Engineer: The target is a thioredoxin-like protein, possibly one domain of it, and the binder is a nanobody.

Target sequence: MNSLLELNTTIRQKQDVIVMVTQDECAKCEILKSVIPLFEAEGDITKPVYVINLDDKDVDREKAVKLFDIMSTPVLIGYKDGELAKKFEDQVTPKNLMELDLL

Starting nanobody: QVQLQESGGGLVQPGGSLRLSCAASGFTIGDFLMSWVRQAPGEGREWVSYIWPGSDETYYARSVKGRFTIARDNVKNTLYLLMDSLKSDDTAVYYCARFSPDPKKGTVPIHWGQGTQVTVSS

Predicted starting complex, target first:
């Protein structure tokens, strides 16, 4: 659960990362978050995963929705060399997480 | 009331096969992330396999990949673990697990069955 500031710093440093955008009262978001440690333990995900909750008081919801073009949650976004490279937003699954790890 | 009842465990020789079943009641099994978890004597619980809700995407621990198959029968409301090429290292109590998100609290409690013993021994 990394801060927006930490995420922005990481992206500016061109580190490859995965971003998960969530919101409160989202059952699918909670399920997806719960499997991340399992995948990390198995070595199936090696990139950092940043979880950004749109309802976090430190998150500018309107700006984040516009920046990531959010229509629903969860959303998975892969950054490669400081650039948004891929986004999954419809019926997101752990396979999508693994695909982003391979970018 | 959510209930999970495992069955199908037993004693089997190395190289053998077993099918575990988990009968679910109190909920629709296809709506939840379902998993098999095992615990060997003196060890912590180890995630074995899980199947994603609403789709047939399946995932396996590296130690069982290619040998074990998780399956869901939505008509019978039952989860299965088909185990092939069993090894002594597979000896454990196998638990059926349901990830049970509580979106208001932001947590995912897990509902566990009572377990079924699998013993692989010559």
């Amino acid at each position: 659960m990394n801060s927006l500031l930490e995420l922005n710093t990481t992206i500016r440093q061109k580190q490859d990362v995965i971003v998960m955008v969530t919101q409160d009262e989202c059952a699918k978001c909670e399920i997806l978050k719960s499997v991340i440690p399992l995948f990390e333990a198995e070595g199936d995900i090696t990139k950092p995963v940043y979880v950004i909750n749109l309802d976090d008081k430190d998150v500018d919801r309107e700006k984040a929705v516009k920046l990531f073009d959010i229509m629903s949650t969860p959303v998975l976004i892969g950054y490669k060399d400081g650039e948004l490279a891929k986004k999954f937003e419809d019926q997101v699954t752990p396979k999508n997480l693994m695909e982003l790890d391979l970018l | 009331q959510v209930q999970l009842q495992e069955s199908g465990g037993g004693l089997v020789q190395p190289g053998g096969s077993l099918r575990l079943s988990c009968a679910a009641s109190g909920f629709t099994i296809g709506d939840f992330l379902m998993s098999w978890v095992r615990q060997a004597p003196g060890e912590g619980r180890e995630w074995v396999s899980y199947i994603w809700p609403g789709s047939d995407e399946t995932y396996y621990a590296r130690s069982v990949k290619g040998r074990f198959t998780i399956a869901r029968d939505n008509v019978k409301n039952t989860l299965y673990l088909l185990m092939d090429s069993l090894k002594s290292d597979d000896t454990a109590v196998y638990y059926c697990a349901r990830f049970s998100p509580d979106p208001k609290k932001g947590t995912v409690p897990i509902h566990w069955g009572q377990g079924t013993q699998v013993t692989v021994s010559s």

What is the site like?

Analyst: It is largely helical, with a hydrophobic patch around target I31, V35, L38, F39 and P94, bordered by acidic E25, E30, E42 and D44. Numbering is sequential along each chain, not an antibody scheme. Every structure and effect on binding here is computed, not measured.

Engineer: The first step makes three nanobody substitutions: E57N in CDR2, with F99Y and G106A in CDR3. What happens?

Analyst: The modelled interface deteriorates sharply. Binder E57 originally hydrogen-bonds to target T93 and lies against K95, while binder F99 meets target S34 and G106 grazes E30. The variant has no reliable pose, so no single culprit emerges.

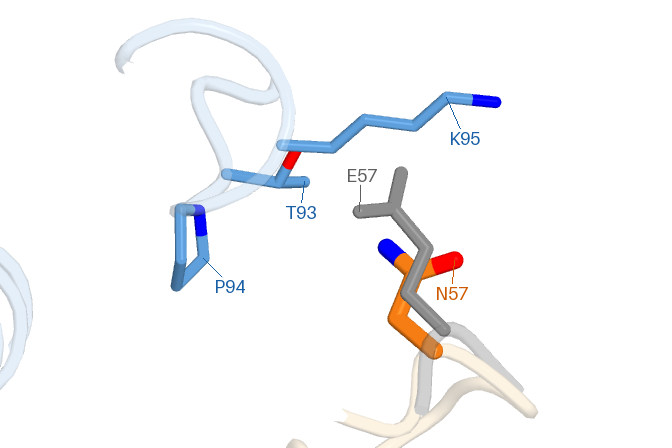
E57N is shown near target T93, P94 and K95, with the old side chain gray, the new orange and target residues blue. Dashes in these pictures mark polar contacts in a single prediction; some don't hold up in repeat predictions, and the text doesn't count them.

Engineer: What about Y59D in CDR2, with K104A and G106D in CDR3?

Analyst: The modelled interface deteriorates badly, and the nanobody cannot be placed with confidence. Its Y59 normally covers target F39, P94 and M98 and hydrogen-bonds to the K95 backbone. Losing that ring may hurt, as may making CDR3 more negative beside target E25 and E30.

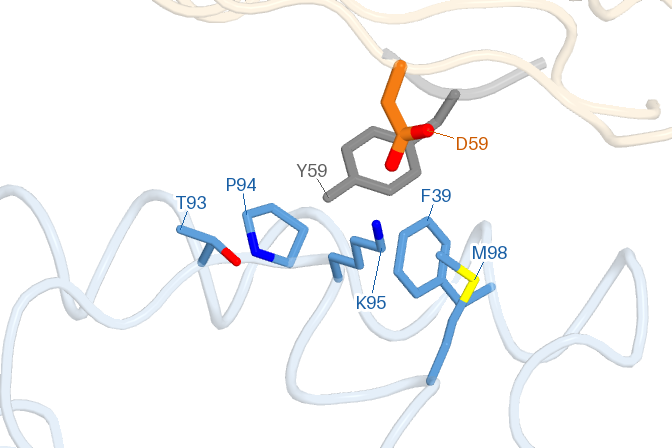
Y59D is shown with target F39, P94, K95 and M98.

Engineer: And V108Y alone, in CDR3?

Analyst: There is a large deterioration in the modelled interface. Valine sits against target E30 and S34, whereas tyrosine yields no dependable pose. The ring is probably too bulky for that space against the helix.

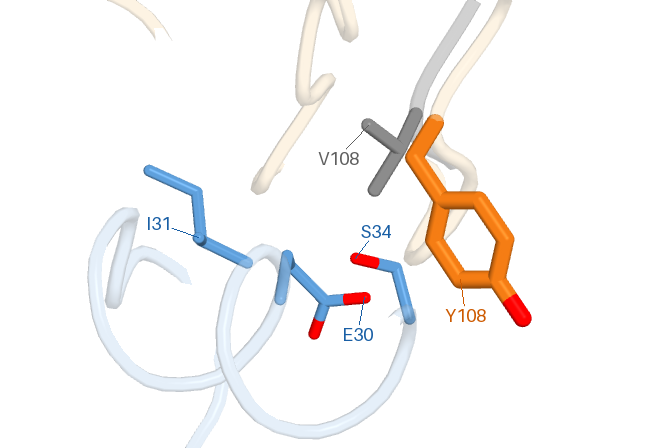
V108Y appears beside target E30, I31 and S34.

Engineer: How do F99I, K104S and G106K fare together?

Analyst: The modelled interface deteriorates severely. These CDR3 positions start with packing on target S34 and glancing contacts with E25 and E30. Lysine might seem suited to such acidic neighbours, but without a trustworthy pose, the contacts offer no explanation.

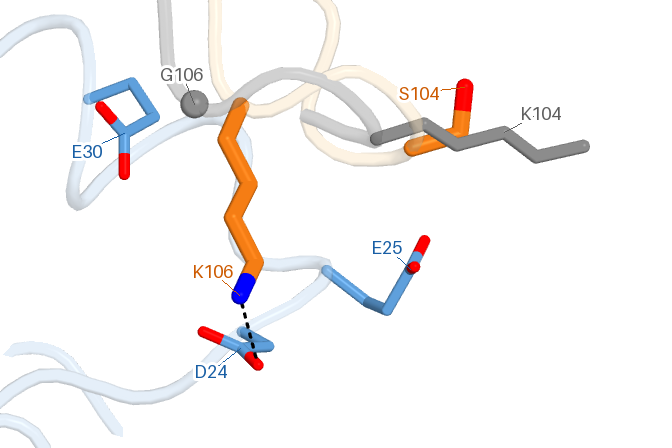
G106K and K104S are drawn with target D24, E25 and E30.

Engineer: What follows from Y50R in CDR2, plus P101Y and V108T in CDR3?

Analyst: A steep deterioration of the modelled interface, leaving the pose uncertain. Beforehand, binder Y50 contacts target F39, P101 contacts A27 and I31, and V108 contacts E30 and S34. Charge, bulk and polarity arrive at these packing positions together, so their effects are inseparable.

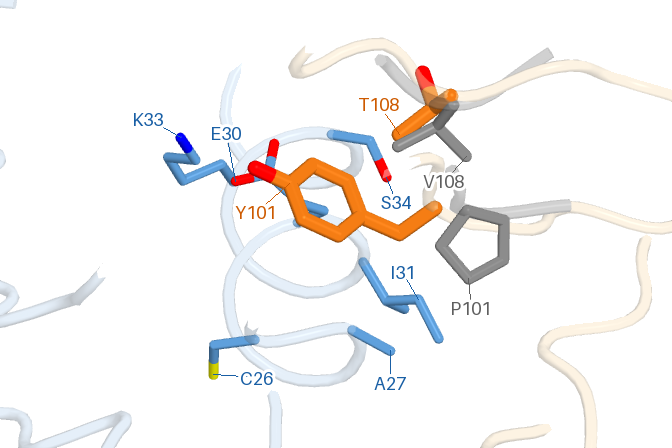
P101Y and V108T are laid onto the earlier pose, near target A27, E30, I31 and S34.

Engineer: Suppose the only substitution is P101L.

Analyst: The modelled interface again deteriorates greatly. Proline rests on target A27 and I31, while leucine gives no credible placement. Since both are nonpolar, proline's compact shape or its restraint of the loop likely matters.

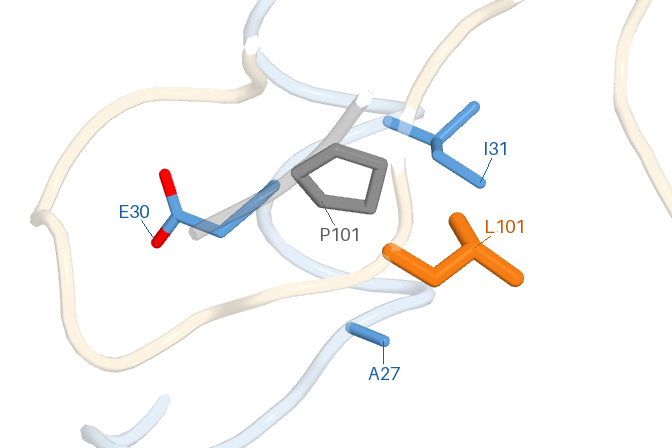
P101L is shown beside target A27, E30 and I31.

Engineer: What does the step with Y59W, P103L and P109T do?

Analyst: The modelled interface improves, and this replaces the starting design as the running best. Binder W59 keeps target F39, exchanging tyrosine's other contacts for packing on E42 and a hydrogen bond to D44. Tryptophan's broad ring and NH donor plausibly suit this boundary between hydrophobic and acidic surface. Binder E57 gains a hydrogen bond to the target K95 backbone. In CDR3, L103 meets target E25 and A27 as proline does, and position 109 stays without lasting contact. Credit belongs to the trio.

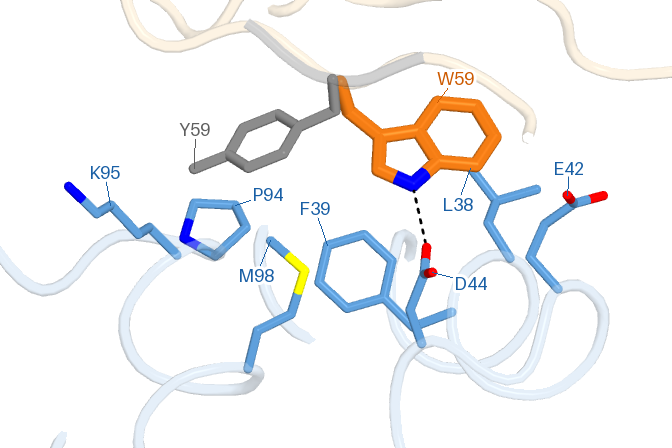
Y59W appears among target F39, E42, D44, P94 and M98.

Engineer: From there, what about Y50W, W59F and L103N?

Analyst: The modelled interface deteriorates heavily, with no convincing pose. In the running best, binder Y50 nestles among target V35, L38, F39 and P94, where tryptophan may be crowded. Phenylalanine at binder 59 cannot donate the hydrogen bond to target D44, and L103N puts a polar group by target A27. Any could contribute.

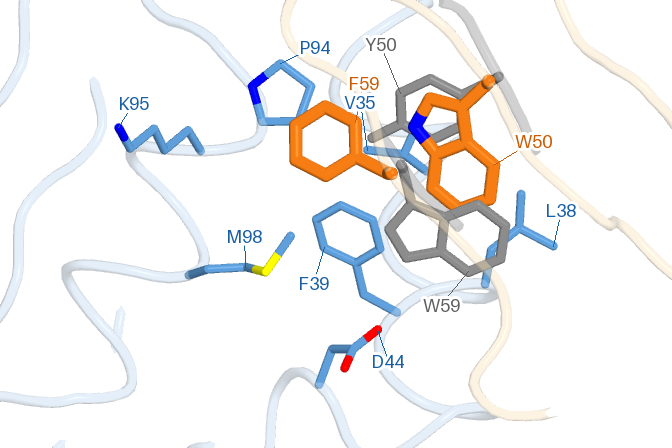
W59F and Y50W are shown with target V35, L38, F39, D44 and P94.

Engineer: And L103N by itself?

Analyst: That alone makes the modelled interface deteriorate sharply. Asparagine still lies against target E25 and A27 and even adds a hydrogen bond to the A27 backbone, so lost contacts don't explain it. Perhaps stripping water from the amide costs more than the bond returns.

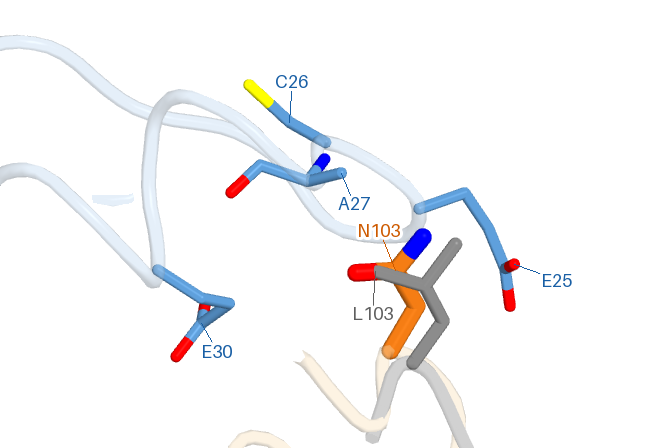
L103N is drawn near target E25, C26, A27 and E30.

Engineer: What does S100A do in CDR3?

Analyst: The modelled interface is essentially unchanged. Serine has no persistent target contact, and alanine only brushes target I31. The running best keeps serine.

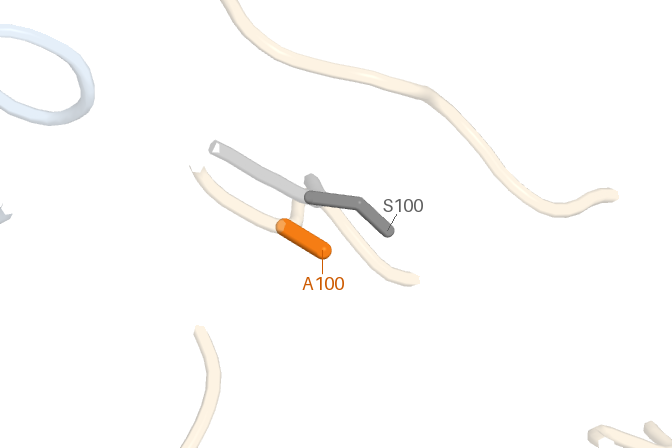
S100A is shown with no target residue close enough to draw.

Engineer: How about K104P, T107G and V108I, all in CDR3?

Analyst: With these the modelled interface improves, and all three join the running best. Binder P104 settles against target E25, where lysine has no steady hold. The G107 backbone hydrogen-bonds to target E30, which threonine only skims. I108 retains target E30 and S34 and reaches I31, and binder L103 picks up target C26. Together, rigid proline, flexible glycine and a slightly longer aliphatic side chain may fit the loop closer to the helix.

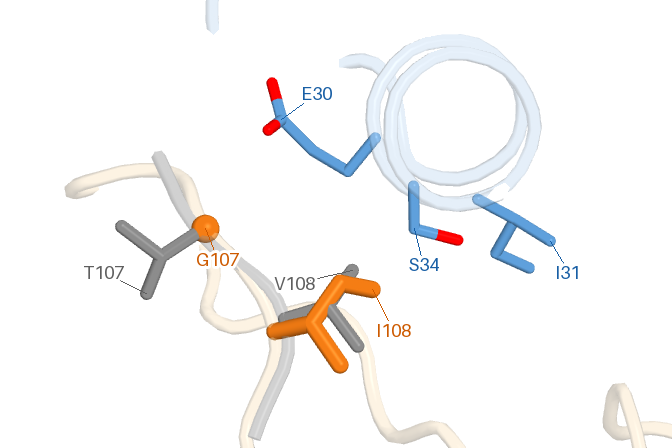
V108I and T107G appear beside target E30, I31 and S34.

Engineer: What if W59Y, L103P and G107T restore those starting residues?

Analyst: The modelled interface deteriorates by a wide margin. Binder Y59 recovers its original contacts but gives up target L38, E42 and D44. P103 merely grazes target E25, where leucine covers E25 through A27, and T107 loses the bond to target E30. Changes in both loops probably add up.

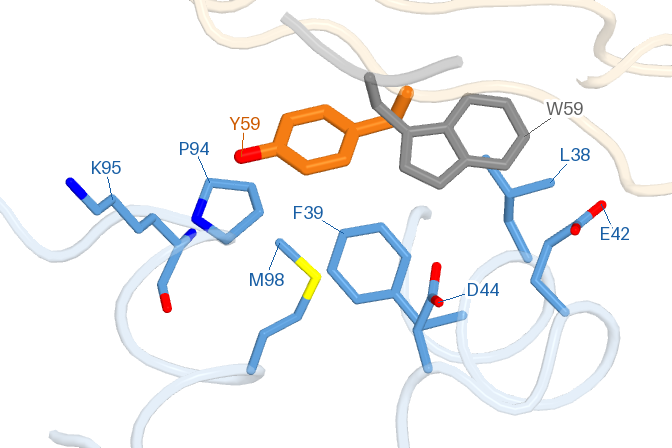
W59Y is shown among target L38, F39, E42, D44 and P94.

Engineer: And L33I in CDR1, with Y50F and G106I?

Analyst: The modelled interface holds about level, so none is kept. Binder I33 still meets target I31, and F50 keeps tyrosine's hydrophobic partners, suggesting the hydroxyl is dispensable. I106 rests on target E30, and framework W47 gains target E42. However, binder W59 shifts from target L38, E42 and D44 toward P94 and K95, so gains and losses may cancel.

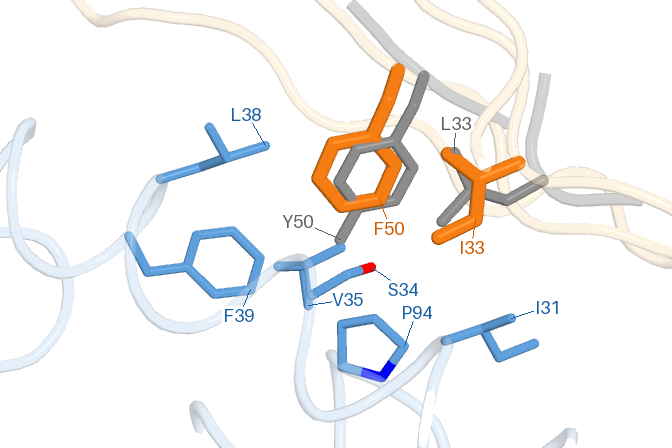
Y50F and L33I are drawn with target I31, V35, L38, F39 and P94.

Engineer: What comes of L103V?

Analyst: No appreciable change in the modelled interface, and leucine stays. Valine loses target C26 but keeps E25 and A27. Set against asparagine, this suggests that aliphatic character matters more here than exact length.

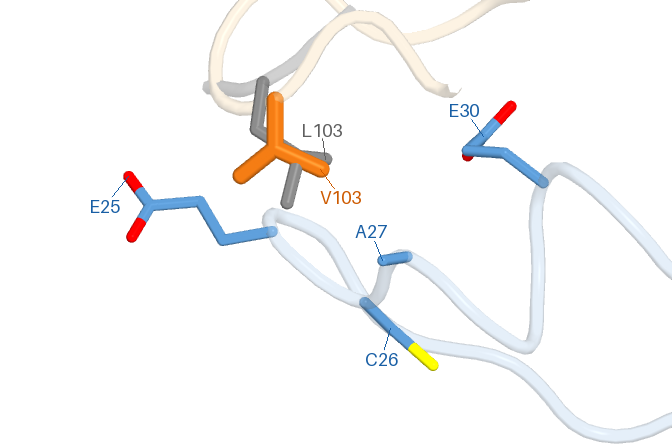
L103V appears near target E25, C26, A27 and E30.

Engineer: What about the step combining W59Y, G107T and I108V?

Analyst: The modelled interface deteriorates. The hydrogen bonds to target D44 and E30 disappear, and binder P104 leaves target E25. Valine keeps the same partners as isoleucine, which points tentatively toward the other two substitutions.

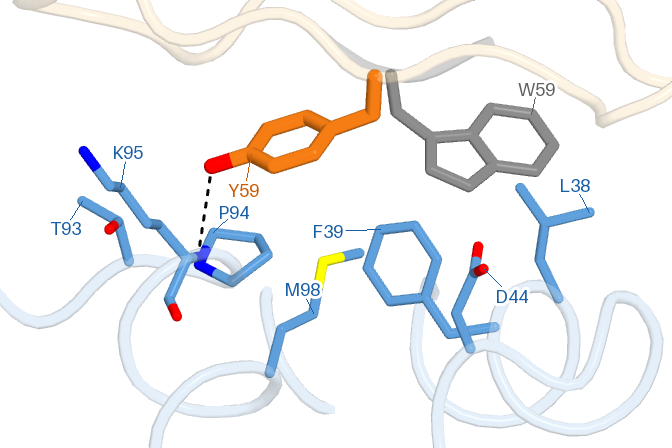
W59Y is drawn beside target L38, F39, D44, P94 and K95.

Engineer: And F99S on its own?

Analyst: The modelled interface improves, making this the running best. By now binder F99 has no stable target contact, and serine only lightly touches target I31, so contacts don't account for the gain. Removing an idle ring may give CDR3 room to settle. The earlier tyrosine and isoleucine are both larger, but come with other substitutions and cannot confirm this.

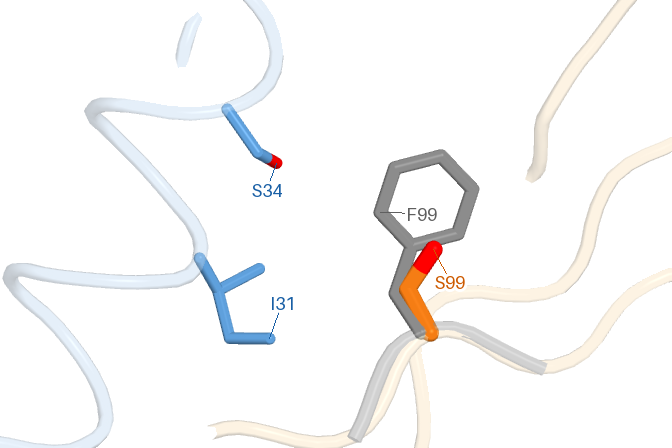
F99S is shown near target I31 and S34.

Engineer: What is the effect of I108A?

Analyst: It makes the modelled interface deteriorate. Isoleucine spans target E30, I31 and S34, while alanine holds none of them steadily. Taken with the tyrosine result, this implies a space for a medium-sized side chain.

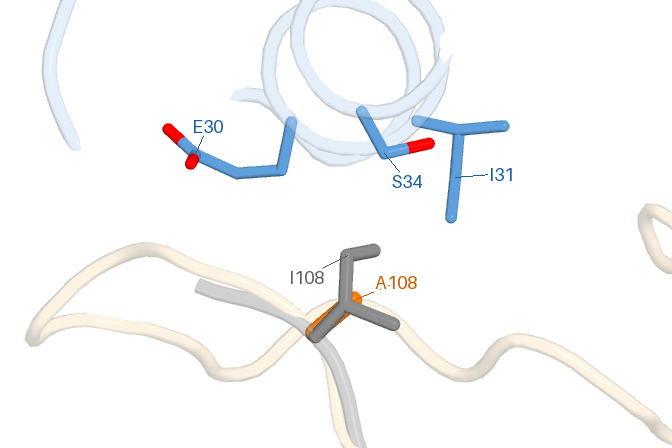
I108A appears with target E30, I31 and S34.

Engineer: How do W59Y, P104K and I108V turn out?

Analyst: Here the modelled interface deteriorates too. Binder Y59 retains only target F39, and K104 loses proline's contact with target E25 despite their opposite charges. V108 preserves its partners, so the first two substitutions are likelier causes, though neither is isolated.

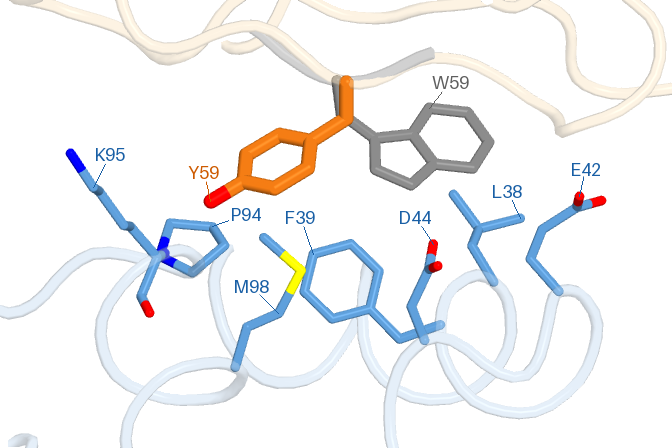
W59Y is shown with target L38, F39, E42 and D44.

Engineer: And W52L and E57R in CDR2, with P101A?

Analyst: The modelled interface deteriorates drastically, and no reliable pose remains. In the running best, binder W52 bridges target I31, L32, T93 and P94, E57 hydrogen-bonds to T93 and the K95 backbone, and P101 rests on A27 and I31. The smaller side chains may leave gaps, and arginine may repel target K95.

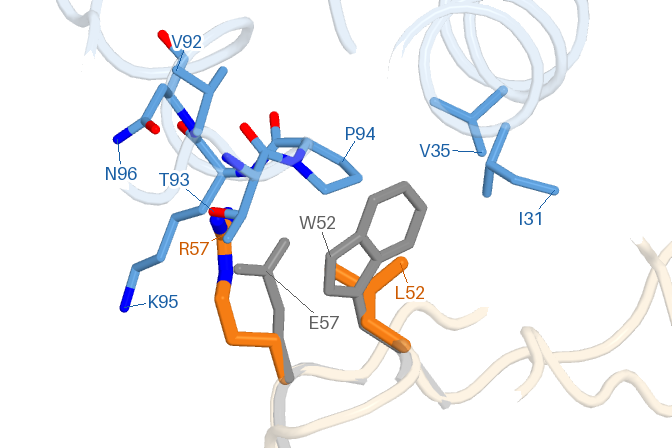
W52L and E57R are laid onto the earlier pose, near target I31, T93, P94 and K95.

Engineer: Which design is best overall?

Analyst: The one carrying Y59W, F99S, P103L, K104P, T107G, V108I and P109T. Its interface is confidently predicted and greatly improved over the start.

Final sequence: QVQLQESGGGLVQPGGSLRLSCAASGFTIGDFLMSWVRQAPGEGREWVSYIWPGSDETWYARSVKGRFTIARDNVKNTLYLLMDSLKSDDTAVYYCARSSPDLPKGGITIHWGQGTQVTVSS

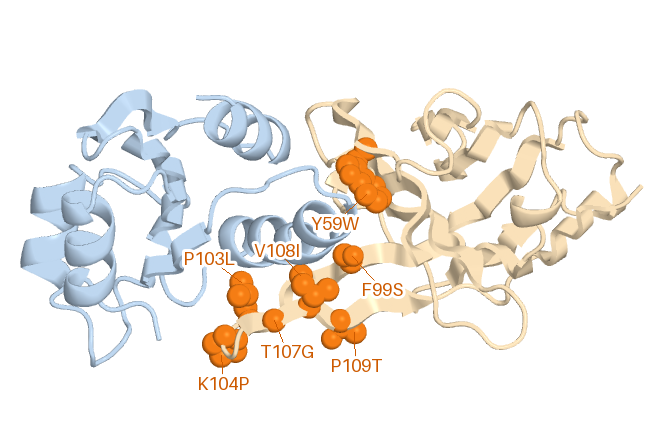
The whole final complex shows the target in pale blue, the binder in pale orange and side chains differing from the start as orange spheres.

Engineer: So what does this target want from a binder?

Analyst: The predictions favor aromatics at binder 47, 50 and 52 over the hydrophobic patch, with an aliphatic residue at 33. At the edges, they favor E57 bonding to target T93 and K95, W59 spanning target F39 and D44, and framework R62 bonding to target E42, though none of these is varied alone.

In CDR3, they favor small serine over phenylalanine at 99, proline at 101, leucine or valine at 103 and a medium aliphatic side chain at 108. P104 against target E25 and G107 bonding to target E30 are supported only in combination. They disfavor leucine at 101, asparagine at 103 even with its extra hydrogen bond, and side chains as large as tyrosine or as small as alanine at 108.